# Designing a minibinder against a Halomonas nucleotidyltransferase family protein

The site on this Halomonas nucleotidyltransferase family protein combines an exposed strand edge with a neighbouring helix. A binder has to satisfy backbone hydrogen-bonding groups along the strand while covering a largely nonpolar patch bordered by charged side chains.

Target sequence: MAALAMPFETITVLVLAAGQSRRFGSDKRLAELPGRGTLLAATLATLRPHFRDIRVVIGSDDDAATLGIPADIVTLANPDAQRGMGTSLAVGMHALSQASRARAVAIMLGDMPWIRDATFMAVAQRAGEALIVRPTFQGEGGHPVVFGRQFWPALCRLDGDGGARHLLLDNPAACIEIATADPGVLKDVDEPDALEPT

Starting binder, 84 residues: VSLDESEAFDIDDDEVTITADRSDDGDSVTFDAIYKTEDGEEYTVDDETIPNGNFYEVELDDNTALDFYASDGKIDAVVVRRIQ

Structure prediction before any mutation:
Amino acid sequence: MAALAMPFETITVLVLAAGQSRRFGSDKRLAELPGRGTLLAATLATLRPHFRDIRVVIGSDDDAATLGIPADIVTLANPDAQRGMGTSLAVGMHALSQASRARAVAIMLGDMPWIRDATFMAVAQRAGEALIVRPTFQGEGGHPVVFGRQFWPALCRLDGDGGARHLLLDNPAACIEIATADPGVLKDVDEPDALEPT
Amino acid sequence: VSLDESEAFDIDDDEVTITADRSDDGDSVTFDAIYKTEDGEEYTVDDETIPNGNFYEVELDDNTALDFYASDGKIDAVVVRRIQ
């Protein structure tokens, strides 16, 4: 039995890109991928065909144009980026909660340019206001993680690393895992040799 | 991926085999599939049609389903949806 696809326009993407690249040796957001621009720009380019509302959290001293972020993509400044990714997530969620009518938020990292189009389709089409949806590859949970709007108040209260993980553990009946054949859902860039495609 | 008739690949430890035909207008795909779990369970799809942008679902148990996604007149992805 065939079923209708869920529309992407009900989902806002929040890209977390304010962190420093301690193990990378330089600002990895600016690392070049041949033919694709910077790492951050390449990651954003995988999202743009699918999602209409994409927002990027950067540090308050960052310049969006220098980072390769298209001018039409909303950026959000996190002055506390050094305190961990949880502060970036909370900053983004406060902004969305005030202004957005989306039914869910897809949380993305700024260094994952190899997620396939079909994965975005599979994860987004299963989104719901009371659901948490994530892809997996070989049993490991990856990105994007899509949190239904019901979970946004809890995301706004995060102030440290790992806070979002407890939402998954505390709400197992709301969690949907999408097992995929896409290793890109796990592939981030921690060292320069990770710039090769899967 | 079969050179002659079908495409085969793994999702985790399970195997999927798909034979698919694009519609004349390219707006849908008709397919057969065999899904074999590592435990020996076998599920089949016989001659089902999916419009582009949609998916076909096979319930495996109360919390688990197999989804076939159609795009550009072909099966673009196969995933296993699990409720935790």

At the start, the binder's last strand pairs with the target's backbone at Cys175, Glu177 and Ala179. Binder Tyr69 lies on the helix at Met121, Ala122 and Gln125, and binder Glu57 and Asp67 form salt bridges with target Arg126.

Every structure and every effect on binding described here is computed, not measured. Each design is made from, and compared with, the best one so far, called the template.

## 1. Asp61 to Ser and Asp76 to Tyr

Binder Asp61 has no lasting contact with the target, while Asp76 grazes target Arg116, Ala118 and Met121. With both replaced, predicted binding is much stronger, and this design becomes the template.

Tyr76 rests on Ala118, and Ser61 stays clear of the target. Binder Ser71 now meets Met121, Phe55 leaves Arg126, and Val78 takes over target Ala122 and Ile178 from Val79, suggesting that the pairing strand slides by one residue. An aromatic ring probably suits the nonpolar helix surface better than a carboxylate, but neither replacement is tested alone, so the credit cannot be divided.

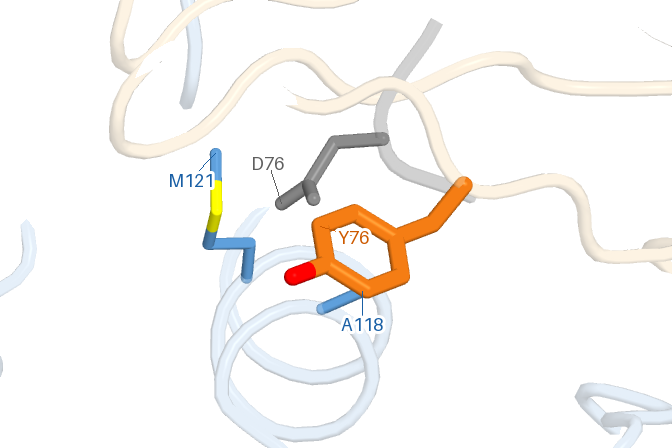
Asp76 to Tyr beside target Ala118 and Met121, with the old side chain gray, the new one orange and target residues blue. In every panel, a dashed line is a polar contact in that particular model; a bond that most other predictions lack is treated as absent in the text.

## 2. Ile83 to Leu

Binder Ile83 lies against target Pro172, Cys175 and Glu177, with a backbone hydrogen bond to Cys175. Leucine comes out ahead in the prediction and is carried forward.

Leu83 keeps that bond and the packing on Cys175 and Glu177, while binder Gln84 now reaches Pro172 and Ala173. Binder Arg82 also comes near the like-charged target Arg126. Moving the side-chain branch away from the backbone may let the chain end settle more comfortably.

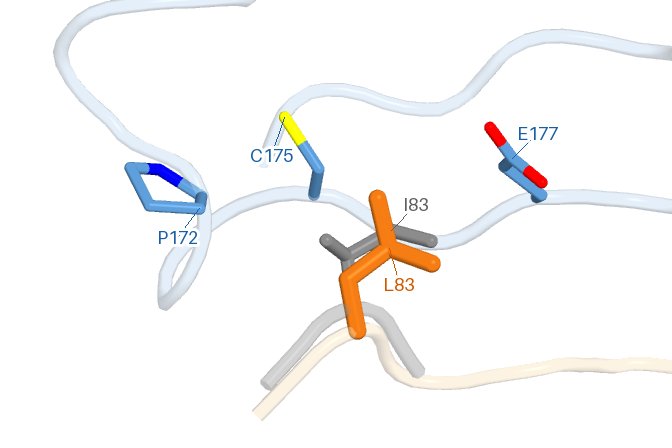
Ile83 to Leu, with target Pro172, Cys175 and Glu177.

## 3. Val80 to Asp

Binder Val80, in the pairing strand, sits against target Arg126 and Ile178. Predicted binding is much weaker with aspartate, so valine stays.

Asp80 forms a salt bridge with Arg126, and binder Phe55 picks up target Leu4, but Leu83 loses its backbone bond and its packing. The likely cost is a charge pressed against Ile178, from a residue that also favors strands poorly. A new salt bridge need not repay such a disturbance.

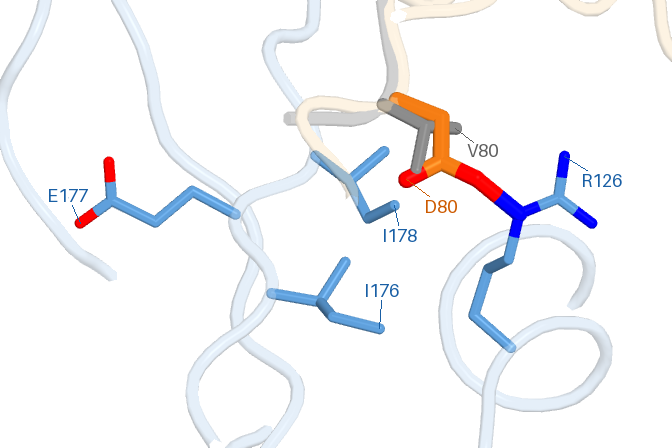
Val80 to Asp, with target Arg126, Ile176, Glu177 and Ile178.

## 4. Phe9 to Trp

Phe9, in the binder's first strand, covers target Ala181. Tryptophan leaves predicted binding about the same and is not kept. It covers the same alanine, and the larger ring apparently finds nothing more to bury.

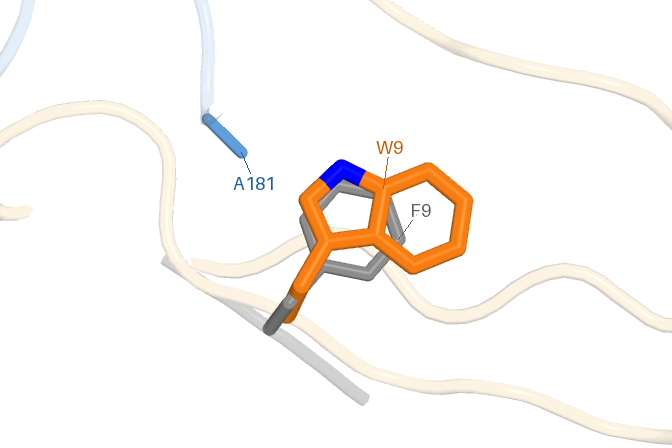
Phe9 to Trp, with target Ala181.

## 5. Asp10 to Val

Binder Asp10 only brushes target Ala181. With valine, the design is level with the template, which stands. Val10 is just as peripheral, and binder Gln84 lets go of target Pro172 and Ala173 at no evident predicted cost.

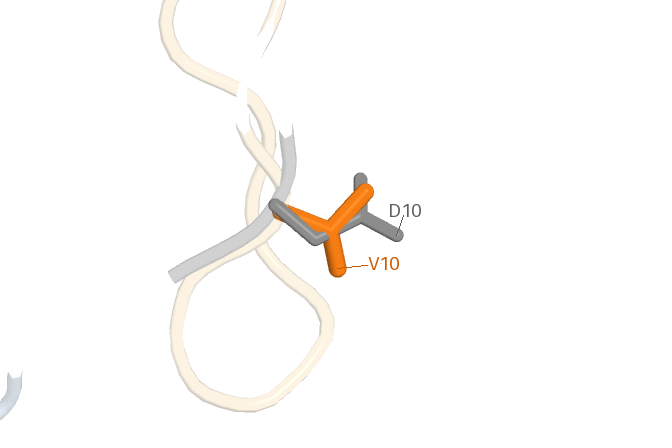
Asp10 to Val, with no target residue close enough to draw.

## 6. Val80 to Thr

This replacement returns to the binder valine that touches target Arg126 and Ile178. The prediction hardly changes, and Val80 is retained.

Thr80 keeps both contacts. Threonine is uncharged and branched like valine, so the contrast with aspartate suggests that the position tolerates some polarity when shape and strand preference are preserved.

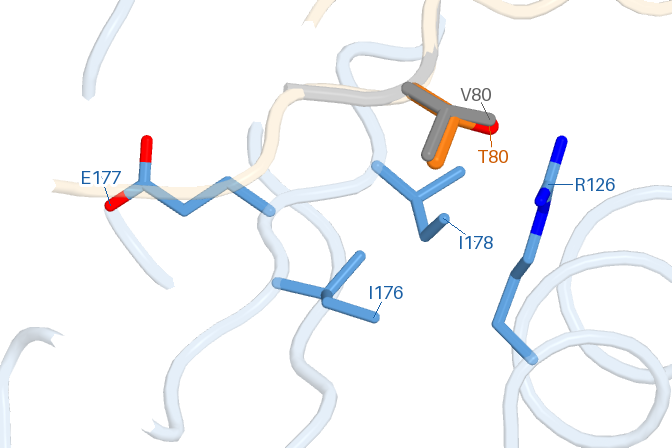
Val80 to Thr, with target Arg126, Ile176, Glu177 and Ile178.

## 7. Tyr76 to Phe

Binder Tyr76 rests on target Ala118. Phenylalanine gives similar predicted binding, and tyrosine stays. Phe76 holds the same contact, although binder Gln84 leaves target Pro172. The hydroxyl therefore seems dispensable.

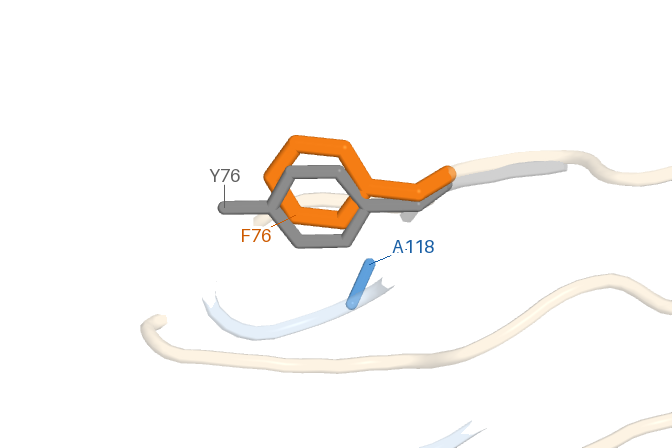
Tyr76 to Phe, with target Ala118.

## 8. Arg82 to Lys

Binder Arg82 lies on target Ile176, close to the positive charge of Arg126. Lysine comes out neither ahead nor behind and is not adopted. It only skims Cys175 and Ile176, so reduced repulsion and reduced packing may cancel.

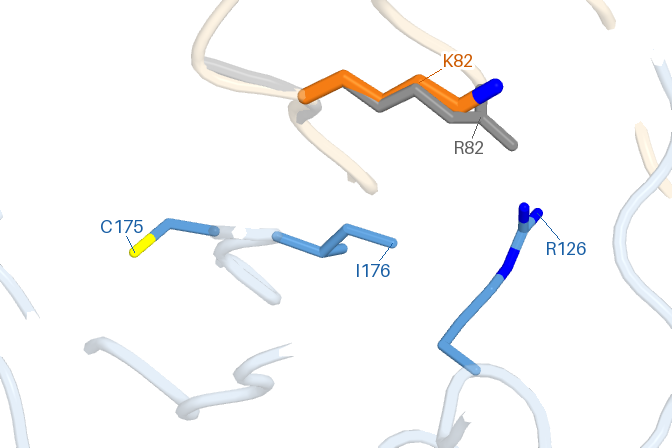
Arg82 to Lys, with target Arg126, Cys175 and Ile176.

## 9. Asn52 to Asp

Asn52 is in a binder loop and makes no persistent target contact. Predicted binding is essentially unchanged with aspartate, and the template stands. Asp52 finds no partner either, and a new contact between binder Tyr56 and target Met1 brings no evident benefit.

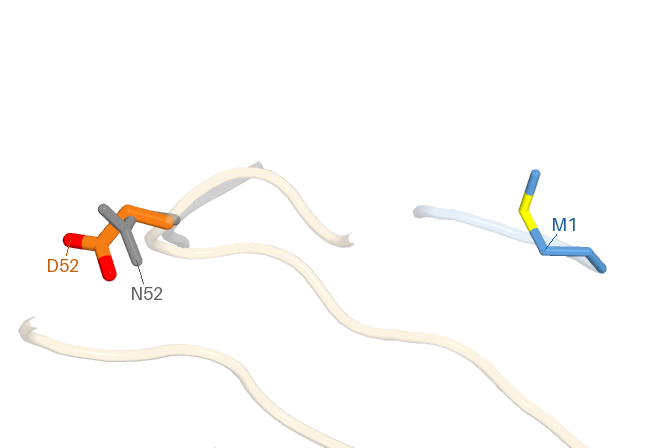
Asn52 to Asp, with target Met1.

## 10. Val78 to Ile

Binder Val78 nestles among target Ala122, Ile178 and Thr180, where helix and strand meet. Isoleucine comes out far behind in the prediction, so valine remains.

Ile78 still touches Ala122 and Ile178 but loses Thr180. Binder Tyr76 gains Met121 and Tyr56 gains Met1, while Gln84 loses Ala173. The space probably fits valine so closely that one extra carbon disturbs how the binder sits.

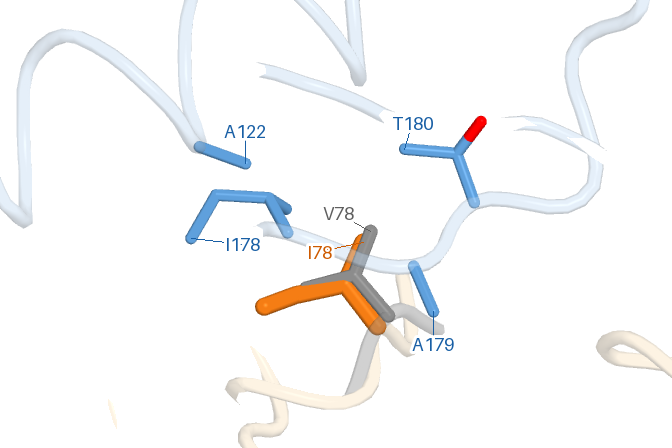
Val78 to Ile, with target Ala122, Ile178, Ala179 and Thr180.

## 11. Gly26 to Leu

Gly26 occupies a binder loop away from the target. Leucine makes no appreciable difference to predicted binding and is dropped. It also contacts nothing on the target, which likely explains the indifference.

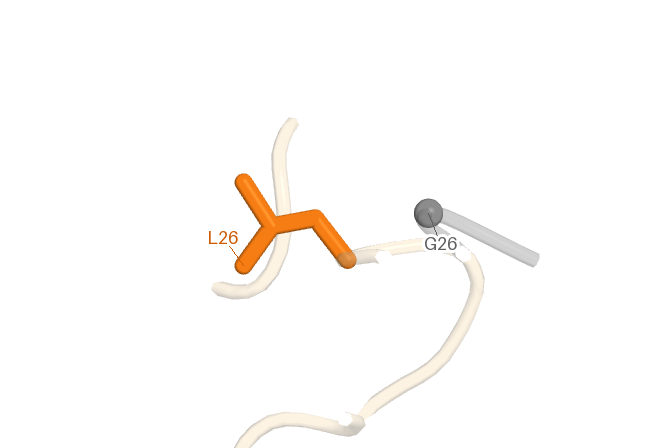
Gly26 to Leu, with no target residue near enough to show.

## 12. Asn54 to His

Binder Asn54 lightly touches target Ala3 and Leu4. With histidine the prediction is about even, and asparagine stays. His54 has no regular contact, and binder Gln84 slips off Pro172, so these marginal contacts seem to matter little.

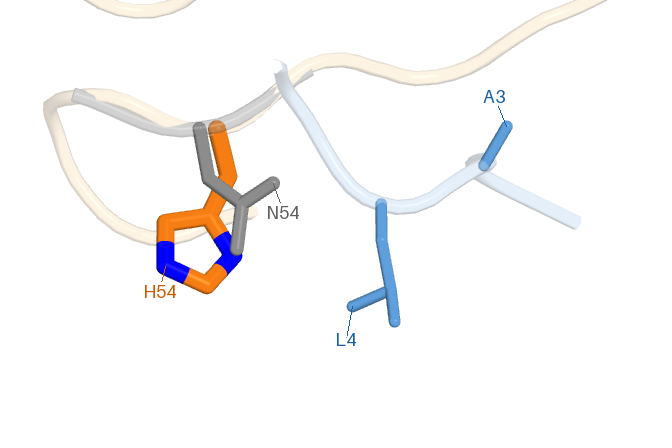
Asn54 to His, with target Ala3 and Leu4.

## 13. Ala65 to Glu and Ala70 to Met

Binder Ala65 just reaches target Arg126, and Ala70 just reaches Met121. The double replacement matches the template in predicted binding and is not carried forward.

Glu65 forms a salt bridge with Arg126, while Met70 remains at the fringe of Met121. The arginine already has acidic partners, so another may add little, though opposing effects of the two replacements cannot be excluded.

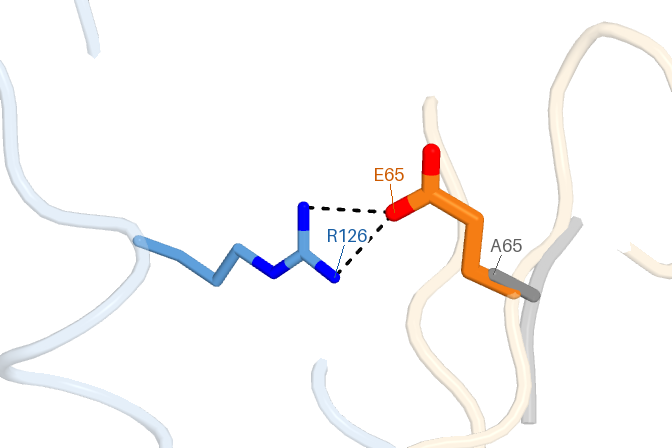
Ala65 to Glu, with target Arg126.

## 14. Asp27 to Ser

Binder Asp27 is a loop residue with no stable target contact. Predicted binding holds steady with serine, and the template is unchanged. Ser27 also has no partner, and binder Tyr56 again touches target Met1 without apparent gain.

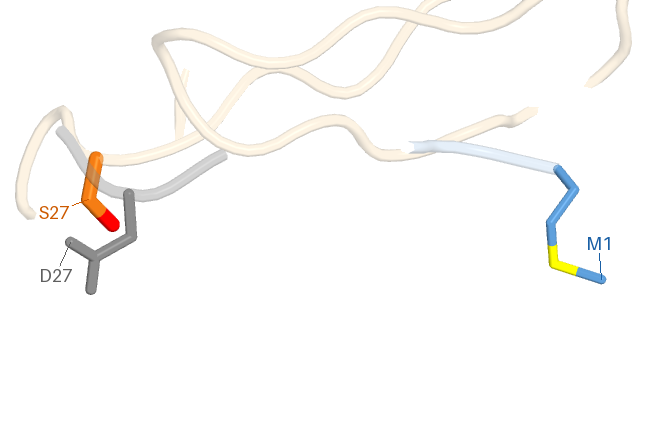
Asp27 to Ser, with target Met1.

## 15. Gly53 to Met and Leu83 to Phe

Binder Gly53 grazes target Met121, while Leu83 bonds to the backbone of Cys175 and lies against Cys175 and Glu177. Together, the replacements make predicted binding much weaker, and neither is kept.

The prediction yields no reliable placement of the binder, so new contacts cannot be described. Both replacements add bulk near the target, and either could crowd the interface, but they are not tested separately.

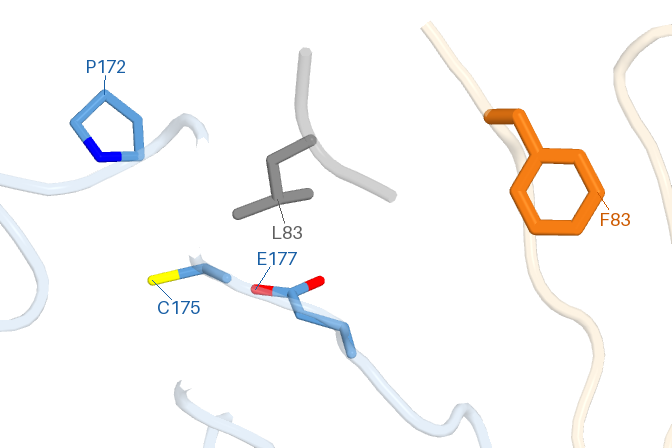
Leu83 to Phe, with the variant laid onto the earlier design's pose beside target Pro172, Cys175 and Glu177.

## 16. Asn52 to Glu

In the template, binder Asn52 has no consistent partner on the target. Glutamate comes out ahead in the prediction, and this design becomes the template.

Glu52 makes no lasting contact either, and binder Gln84 loses target Pro172 and Ala173. The contacts do not explain the gain. Since aspartate here changes little, negative charge alone is an unlikely reason.

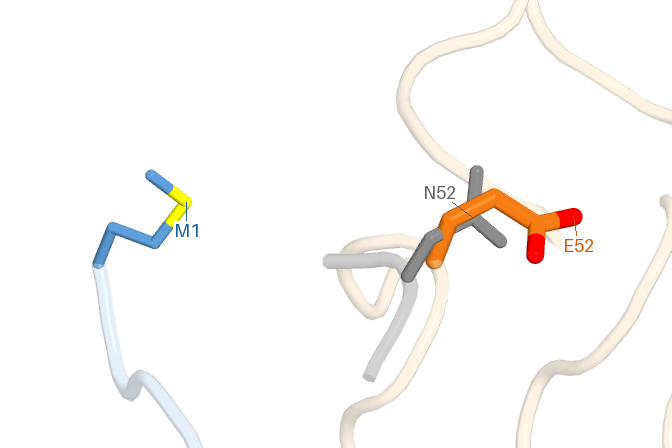
Asn52 to Glu, with target Met1.

## 17. Ser71 to Val

Binder Ser71 makes only glancing contact with target Asp117 and Met121. Valine leaves predicted binding much as it is, so serine stays.

Val71 packs against Ala118 and Met121, but binder Tyr69 loses Gln125, and binder Asp72 approaches the like-charged target Asp117. These changes may offset the added packing.

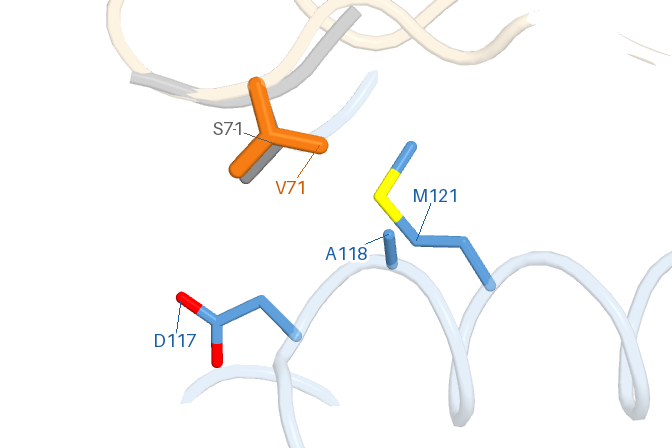
Ser71 to Val, with target Asp117, Ala118 and Met121.

## What this target wants from a binder

The best design overall is design 16, which carries Glu52, Ser61, Tyr76 and Leu83. Its predicted binding is much stronger than that of the start, and its interface is modelled with confidence.

Final binder: VSLDESEAFDIDDDEVTITADRSDDGDSVTFDAIYKTEDGEEYTVDDETIPEGNFYEVELSDNTALDFYASDGKIYAVVVRRLQ

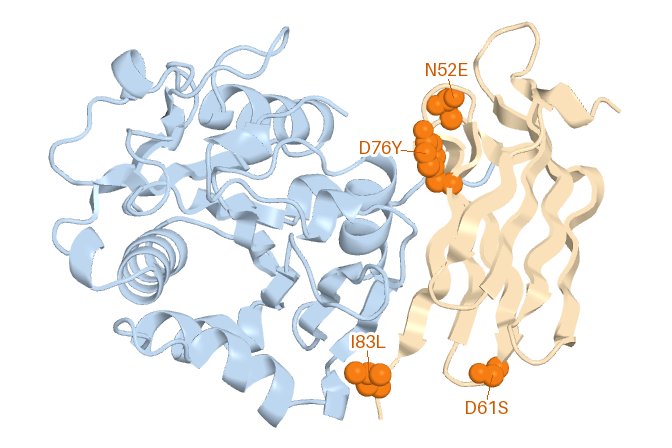
The final complex, with the target pale blue, the binder pale orange and side chains that differ from the start as orange spheres.

The predictions favor a strand whose backbone pairs with the target's edge, here through binder Val79, Arg81 and Leu83 bonding to target Ala179, Glu177 and Cys175. The side chains along it need a close fit: valine at 78 against Ala122, Ile178 and Thr180, valine or threonine at 80 against Arg126 and Ile178, and leucine in preference to isoleucine at 83.

On the target helix, the favored design places aromatic rings, Tyr69 over Met121, Ala122 and Gln125, and Tyr76 over Ala118, where phenylalanine does about as well. Binder Glu57 and Asp67 pair with Arg126, although neither they nor Tyr69 are varied here. Glutamate at 52 is favored for reasons the contacts leave open.

The predictions argue against isoleucine at 78, aspartate at 80, and methionine at 53 combined with phenylalanine at 83. Extra salt bridges to Arg126 bring no predicted gain in these designs, and most peripheral replacements change little.